Engineer: The target is a bacterial D-lyxose ketol-isomerase: MIRRSQIPAFQREAADLISKAGIVLRPEEVDRIAVADFGLSQVRVFGAQILTWVETTRYGAKVIALFPNQILPEHWHPPVGDDPGKEETIRVAWGVLYLYVEGTDTLKEGCIPKGKEGVFTARHEIRMLPGDQYTFPPGAKHWFLGGKEGAVVYSFSSVVRDALDGFTDPEIVRVTKIVED

The starting minibinder is: EKIVYLYQLGIVLTEEEVDEMVKIIIKRKNFTRKEGLFAALVIQVYLHEKKNSKDEEDKENRKELKEIKKKIKKQ

Modelled complex:
């Protein structure tokens, strides 16, 4: 769980990373950075800091800041009605992102915490540097690891329905549990 | 200490709101796109918080909410 009073500090840390990428943020955008812990209550281990710029009925655009060694857990974007699922392109703006997709097991930098081995099944490691880009087909399982200094990543996609995302770890919920203080 | 669930900084759910919204969701036949996404969040929270409950009403609610989430995905 995260205390309400801690949120501004996480938002400032994320904004500082985003600024290293040369991305200009308005002051009110810093206050809109979502701090996601995936219901796991260890946000610096399993988490993401997400600023949504655009989310319409046709497309989405956002920036994701990952803290040093932070894991965005394995998930996929499922079909919804006639939509086969969100097609997503990520592009690294700063730092190093380790991307994990389905395929040949080449896991090297991905340090999966003990007891979580069964819920991180995508084991093909792709090291992404600033300017590197990758497009996920709908339904593809993936997860991210922020490098030792963190990562800043653009995300562009078709229609966003992240509330309906699938997660391999059954303990995950797509909400942050906050203690009011 | 009061607990809330936050998806994006514009969506905040209290424990009481989750319980109230579950009652409404179970009775609904149709959801707009926005209503369906909001309902999916509420369902996730309820299913997670009640996963080990032995209460018969909670068990029945979990069963119904799983089916409703499937219907939302088919829209």
């Amino acid at each position: 769980m995260i205390r309400r009073s801690q949120i501004p500090a996480f938002q400032r840390e994320a904004a500082d990373l985003i600024s290293k990428a040369g991305i200009v943020l308005r002051p009110e955008e810093v206050d809109r950075i979502a701090v996601a812990d995936f219901g796991l209550s260890q946000v610096r281990v399993f988490g993401a800091q997400i600023l949504t710029w655009v989310e319409t009925t046709r497309y989405g655009a956002k920036v994701i800041a990952l803290f040093p060694n932070q894991i965005l857990p394995e998930h996929w974007h499922p079909p919804v009605g006639d939509d086969p699922g969100k097609e997503e392109t990520i592009r690294v703006a700063w730092g190093v992102l380790y991307l994990y997709v389905e395929g040949t097991d080449t896991l090297k930098e991905g340090c999966i915490p003990k007891g979580k081995e069964g819920v991180f099944t995508a084991r093909h490691e792709i090291r992404m540097l600033p300017g590197d880009q990758y497009t996920f087909p709908p339904g593809a399982k993936h997860w991210f690891l922020g490098g030792k200094e963190g990562a800043v990543v653009y995300s562009f996609s078709s229609v966003v329905r992240d509330a309906l995302d699938g997660f391999t770890d059954p303990e995950i919920v797509r909400v942050t549990k906050i203690v009011e203080d | 200490e009061k607990i809330v669930y936050l998806y994006q900084l514009g969506i905040v759910l209290t424990e009481e709101e989750v319980d109230e919204m579950v009652k409404i969701i179970i009775k609904r036949k149709n959801f707009t796109r926005k209503e369906g996404l909001f309902a999916a969040l509420v369902i996730q929270v309820y299913l997670h918080e009640k996963k080990n409950s032995k209460d018969e009403e909670d068990k029945e609610n979990r069963k119904e909410l799983k089916e409703i989430k499937k219907k939302i995905k088919k829209q």

Analyst: Every structure and outcome here comes from computation, not measurement.

Engineer: What happens when the binder takes Lys51 to Arg and Lys73 to Ala?

Analyst: The mutant underperforms the starting design in silico. Arg51 loses lysine's salt bridge to target Glu171, while Ala73 keeps the backbone hydrogen bond to target Gly81. The missing bridge is a plausible cause, though some packing against target Ala163 and Leu164 also disappears.

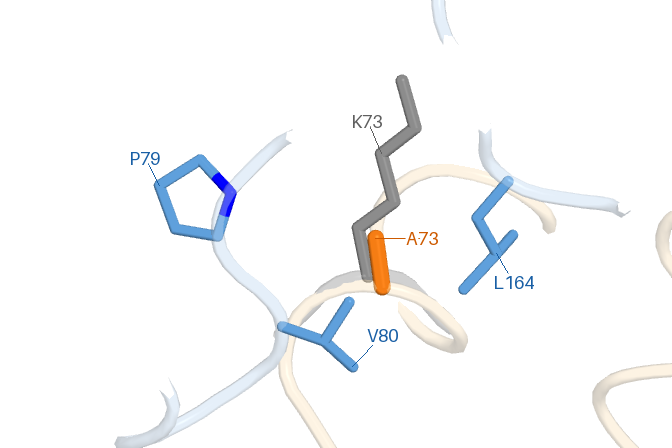
Lys73 to Ala, with the old side chain gray, the new one orange, and target Pro79, Val80 and Leu164 blue. These views use one predicted model apiece and draw its polar contacts as dashes; a bond that most other predictions lack is treated as absent in the text.

Engineer: How about Glu1 to Gln and Val12 to Tyr?

Analyst: This pair outperforms the start in silico and becomes the incumbent. Valine only grazes target Arg4, whereas the larger tyrosine reaches target Ile178. Gln1 trades contact with target Val179 for a backbone bond to Glu180, previously made by binder Lys2. Binder Ile3 and Tyr5 gain backbone bonds to target Ile178 and Thr176, suggesting a more favorable strand pairing.

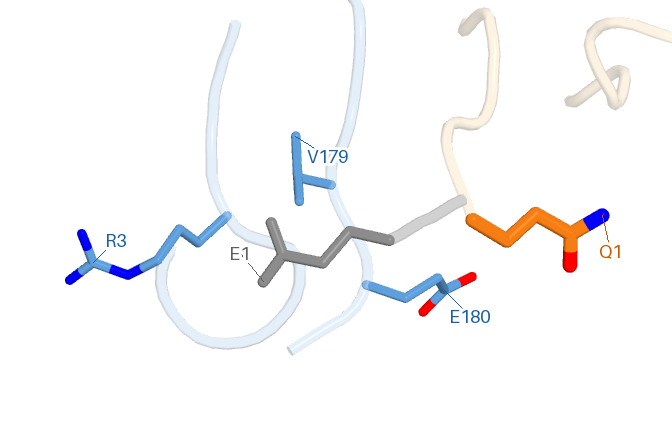
Glu1 to Gln, beside target Arg3, Val179 and Glu180.

Engineer: And Tyr7 to Gln with Arg33 to Gln?

Analyst: It underperforms the incumbent in silico. Tyr7 lies against target Ala34, Ala36, Arg174 and Val175, and glutamine retains only Ala34. Gln33 loses arginine's hydrogen bond to the target's Val160 backbone. Those losses seem to outweigh removing a positive charge near target Arg161.

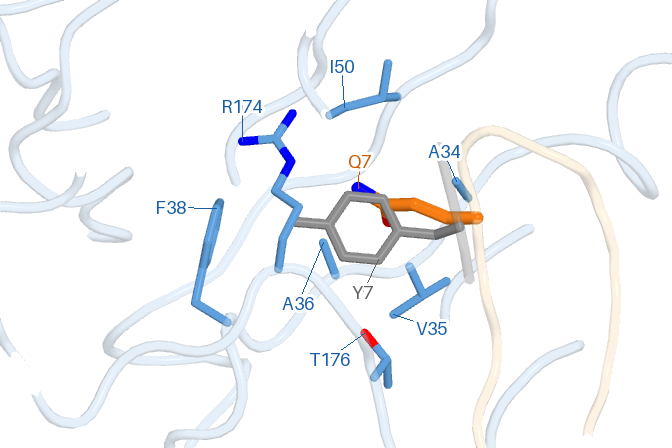
Tyr7 to Gln, with target Ala34, Ala36 and Arg174.

Engineer: What do His48 to Phe and Gln75 to Leu do?

Analyst: In silico, they underperform. Phe48 keeps histidine's contact with target Val173 and adds Gly39, while binder position 75 stays peripheral. The cost may lie elsewhere, since binder Ile3 and Tyr5 lose their backbone bonds to the target.

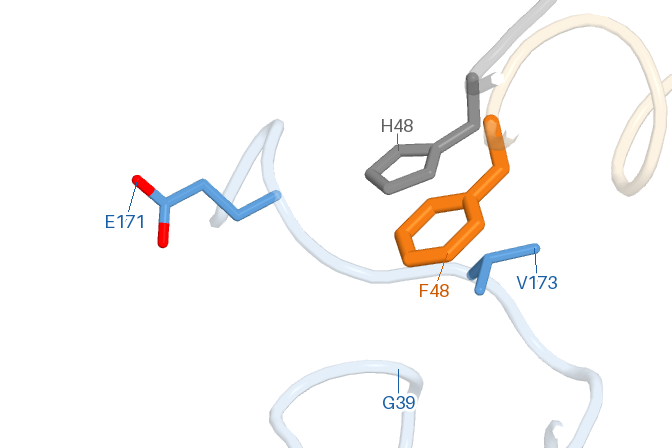
His48 to Phe, near target Gly39, Glu171 and Val173.

Engineer: What about Tyr12 to Val and Gln44 to Glu?

Analyst: That mutant underperforms by a wide margin in silico. Val12 gives up target Ile178, and the strand bonds from binder Ile3 and Tyr5 go too. Glu44 still hydrogen-bonds to the target's Arg174 backbone, making the lost tyrosine the likelier cause, although neither swap is isolated.

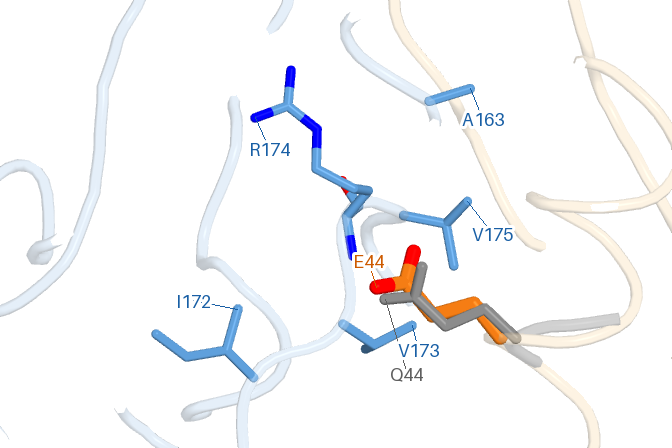
Gln44 to Glu, among target Ala163, Val173 and Arg174.

Engineer: How do Leu41 to Pro and Gln44 to Ile fare?

Analyst: They underperform heavily in silico. Both new residues touch target Ala163, but leucine's packing and glutamine's hydrogen bond with target Arg174 vanish, and the binder moves. Isoleucine's side chain cannot hydrogen-bond, and proline probably distorts the binder's second helix.

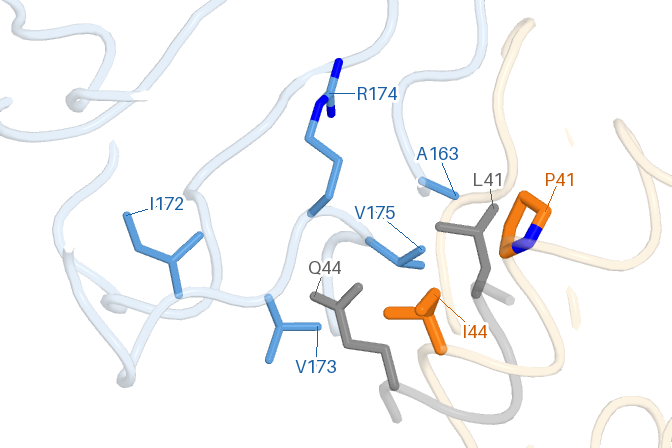
Leu41 to Pro and Gln44 to Ile, with target Ala163, Arg174 and Val175.

Engineer: And Leu37 to Glu with Glu49 to Asp?

Analyst: This mutant outperforms the incumbent in silico and replaces it. On the second helix, Glu37 gives up leucine's contact with target Leu164, keeps Arg161 and Ala163, and adds a salt bridge to Arg161. Asp49 preserves the bridge to target Lys177. The added acid may also ease repulsion between binder Arg33 and target Arg161, which now pack together.

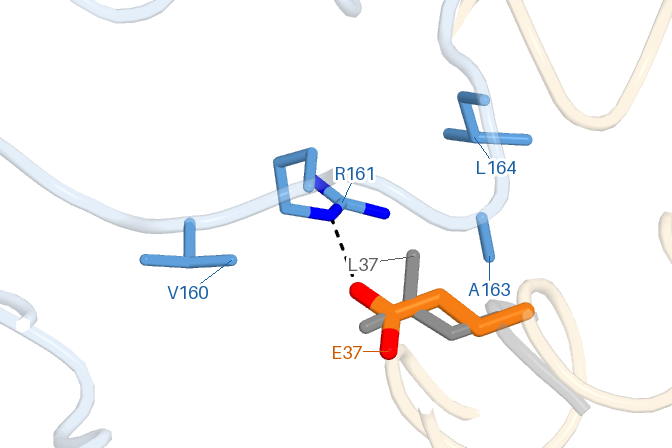
Leu37 to Glu, beside target Arg161, Ala163 and Leu164.

Engineer: What comes of Ile72 to Gly and Lys74 to Arg?

Analyst: They underperform severely in silico. The original residues only brush target Val80, Gly81 and Leu164, yet the mutant cannot be placed reliably on the target. Such light contacts don't explain that; glycine may destabilize the binder's third helix.

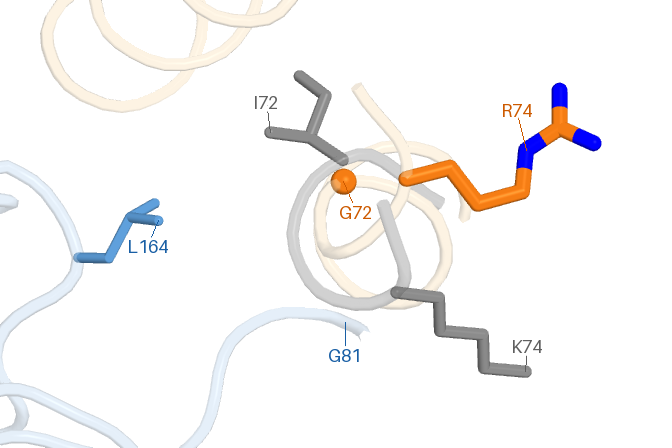
Ile72 to Gly and Lys74 to Arg, near target Gly81 and Leu164.

Engineer: How about Gln1 to Asn and Tyr5 to Asn?

Analyst: The pair underperforms in silico. Gln1 and Tyr5 make backbone bonds to target Glu180 and Thr176, but neither asparagine holds a lasting contact, and the binder repositions. Asparagine favors strands less than tyrosine does, which could loosen the pairing.

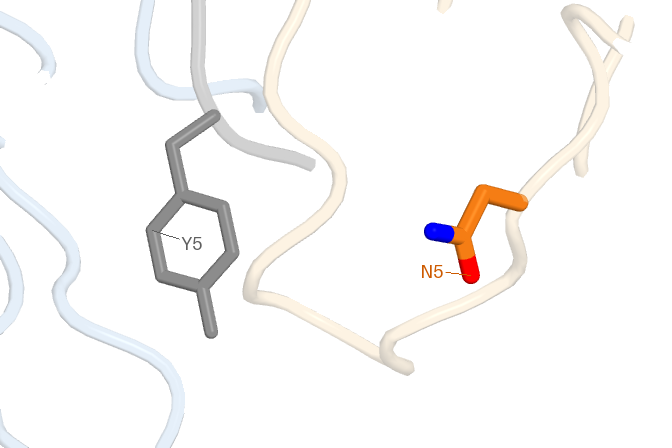
Tyr5 to Asn, with the old binder overlaid on the new pose and no target residue near enough to draw.

Engineer: And Tyr7 to Gln with Arg33 to Leu?

Analyst: In silico it underperforms the incumbent by far. Gln7 leaves the target patch around Ala34 and Ala36 altogether, and Leu33 hardly reaches target Arg161, where arginine rests. The binder settles differently and sheds backbone bonds to target Ile178 and Glu180, consistent with the ring acting as an anchor.

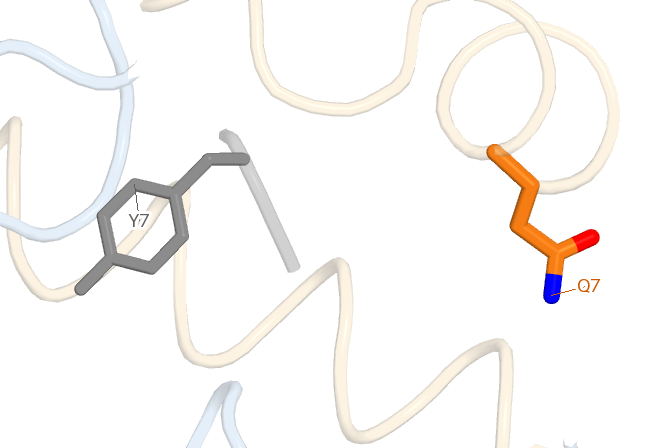
Tyr7 to Gln, with the old binder superimposed on the new pose and no target residue within drawing range.

Engineer: What happens with Ile3 to Gly and Gln8 to Asp?

Analyst: The mutant outperforms in silico, so both swaps join the incumbent. In the binder's loop, Asp8 exchanges a hydrogen bond to the target's Arg174 backbone for a salt bridge with its side chain, a plausible source of the gain. Gly3 loses contact with target Glu180 but keeps its backbone bond to Ile178. Its small size may make room for binder Tyr12, which now meets target Arg4.

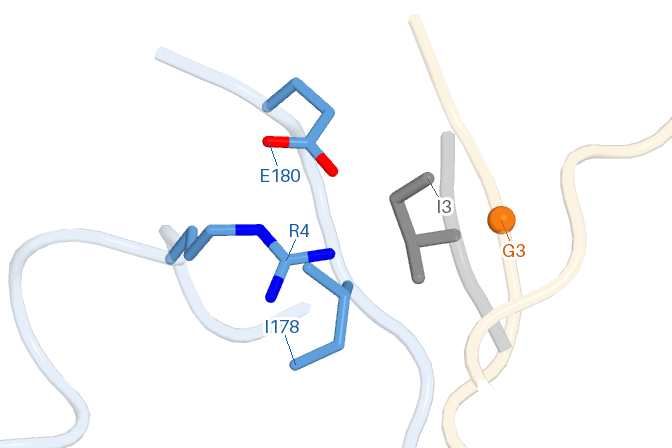
Ile3 to Gly, with target Arg4, Ile178 and Glu180.

Engineer: What about Gly3 to Val and Arg33 to Ile?

Analyst: They underperform sharply in silico. Val3 adds contact with target Glu180, but binder Gln1 loses its hold on that residue. Ile33 keeps little of arginine's contact with target Arg161. Either crowding along the strand or lost helix packing could be responsible.

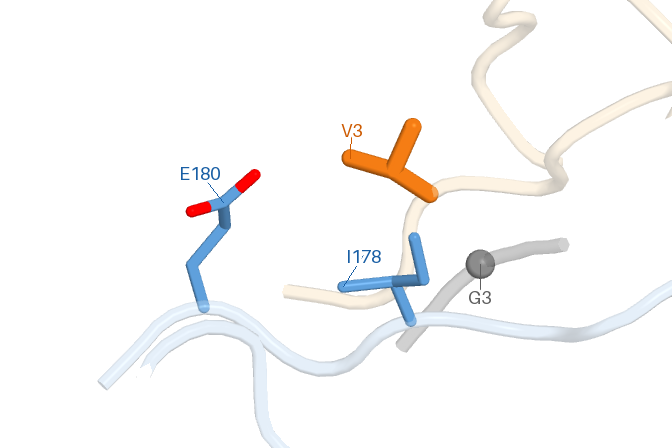
Gly3 to Val, beside target Ile178 and Glu180.

Engineer: How do Tyr5 to Asn and Glu37 to Leu compare?

Analyst: This mutant greatly underperforms the incumbent in silico. Leu37 recovers target Leu164 but forfeits the salt bridge to Arg161. Asn5 drops the backbone bond to target Thr176, and binder Tyr7 lifts off target Ala34 and Ala36, so both strand and helix appear to suffer.

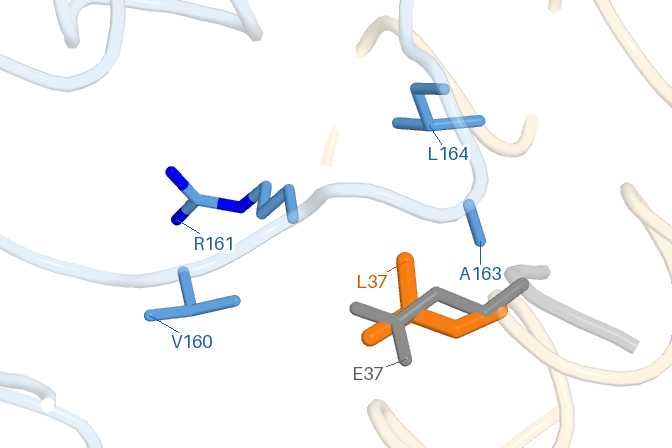
Glu37 to Leu, near target Arg161, Ala163 and Leu164.

Engineer: And Tyr7 to Gly with Tyr12 to Leu?

Analyst: It underperforms in silico, and the gap is large. Gly7 merely skims target Val175 in place of the ring's broad contact. Leu12 loses target Ile178 and Glu180 and scarcely meets Arg4. Smaller residues seem unable to cover these surfaces.

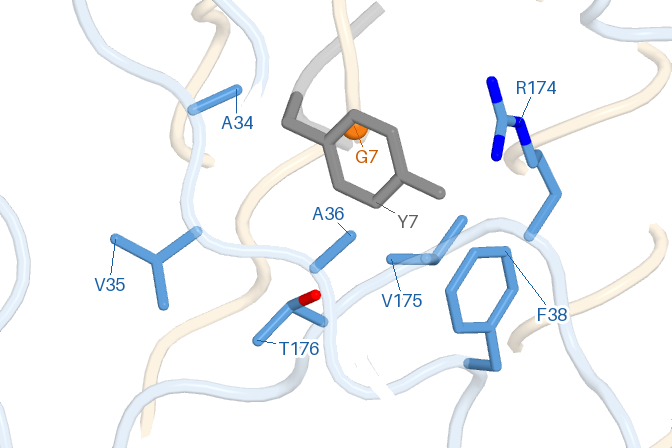
Tyr7 to Gly, among target Ala34, Ala36, Arg174 and Val175.

Engineer: What do Tyr7 to Lys and Leu41 to Gly give?

Analyst: A mutant that underperforms drastically in silico. Lys7 holds none of tyrosine's contacts, Gly41 loses leucine's packing with target Ala163 and Arg174, and the binder is displaced. Lysine may be repelled by target Arg174, while glycine probably weakens the helix.

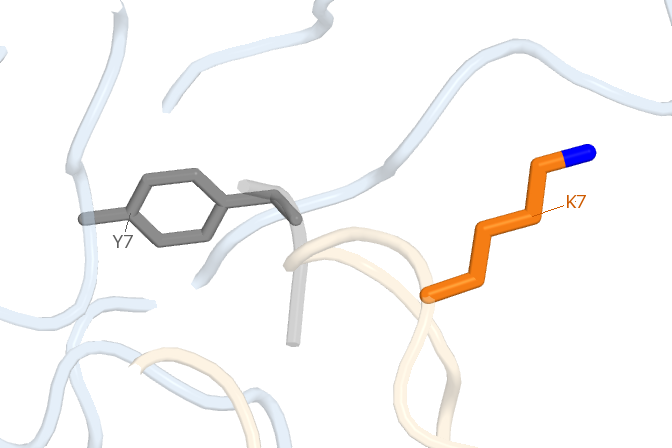
Tyr7 to Lys, with the old binder aligned to the new pose and no target residue close enough to show.

Engineer: Which design comes out best overall?

Analyst: The incumbent carrying Glu1 to Gln, Ile3 to Gly, Gln8 to Asp, Val12 to Tyr, Leu37 to Glu and Glu49 to Asp. It far outperforms the start in silico, with a confidently predicted interface.

Its sequence is: QKGVYLYDLGIYLTEEEVDEMVKIIIKRKNFTRKEGEFAALVIQVYLHDKKNSKDEEDKENRKELKEIKKKIKKQ

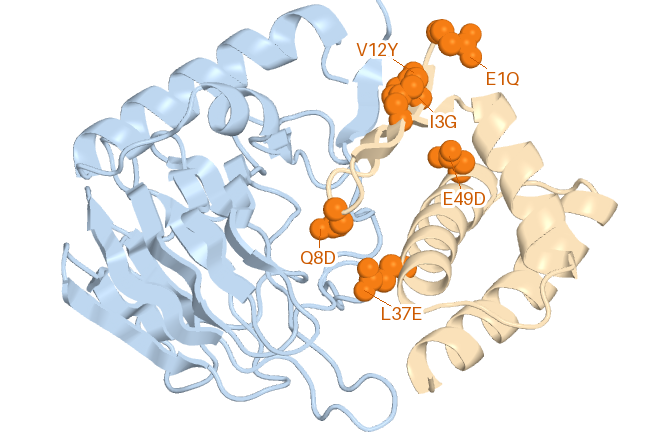
The whole final complex, with the target pale blue, the binder pale orange and side chains that differ from the start as orange spheres.

Engineer: So what does this target want from a binder?

Analyst: The swaps come in pairs, so individual preferences are inferences. The predictions favor a strand whose backbone at binder positions 1, 3 and 5 pairs with target Glu180, Ile178 and Thr176, with glycine at 3 and tyrosine at 5. They also favor aromatic rings nearby: binder Tyr7 over target Ala34, Ala36, Arg174 and Val175, and binder Tyr12 against target Arg4, Ile178 and Glu180.

Acids appear to suit the target's arginines, with binder Asp8 facing Arg174 and binder Glu37 facing Arg161. In and just after the binder's second helix, the favored design keeps the long Arg33, hydrophobic Leu41, hydrogen-bonding Gln44, and Lys51 paired with target Glu171.

The predictions argue against shrinking those tyrosines, disturbing the strand pairing, or putting proline or glycine into the helices. Removing a like charge is no assured gain either: every mutant that replaces binder Arg33 underperforms in silico.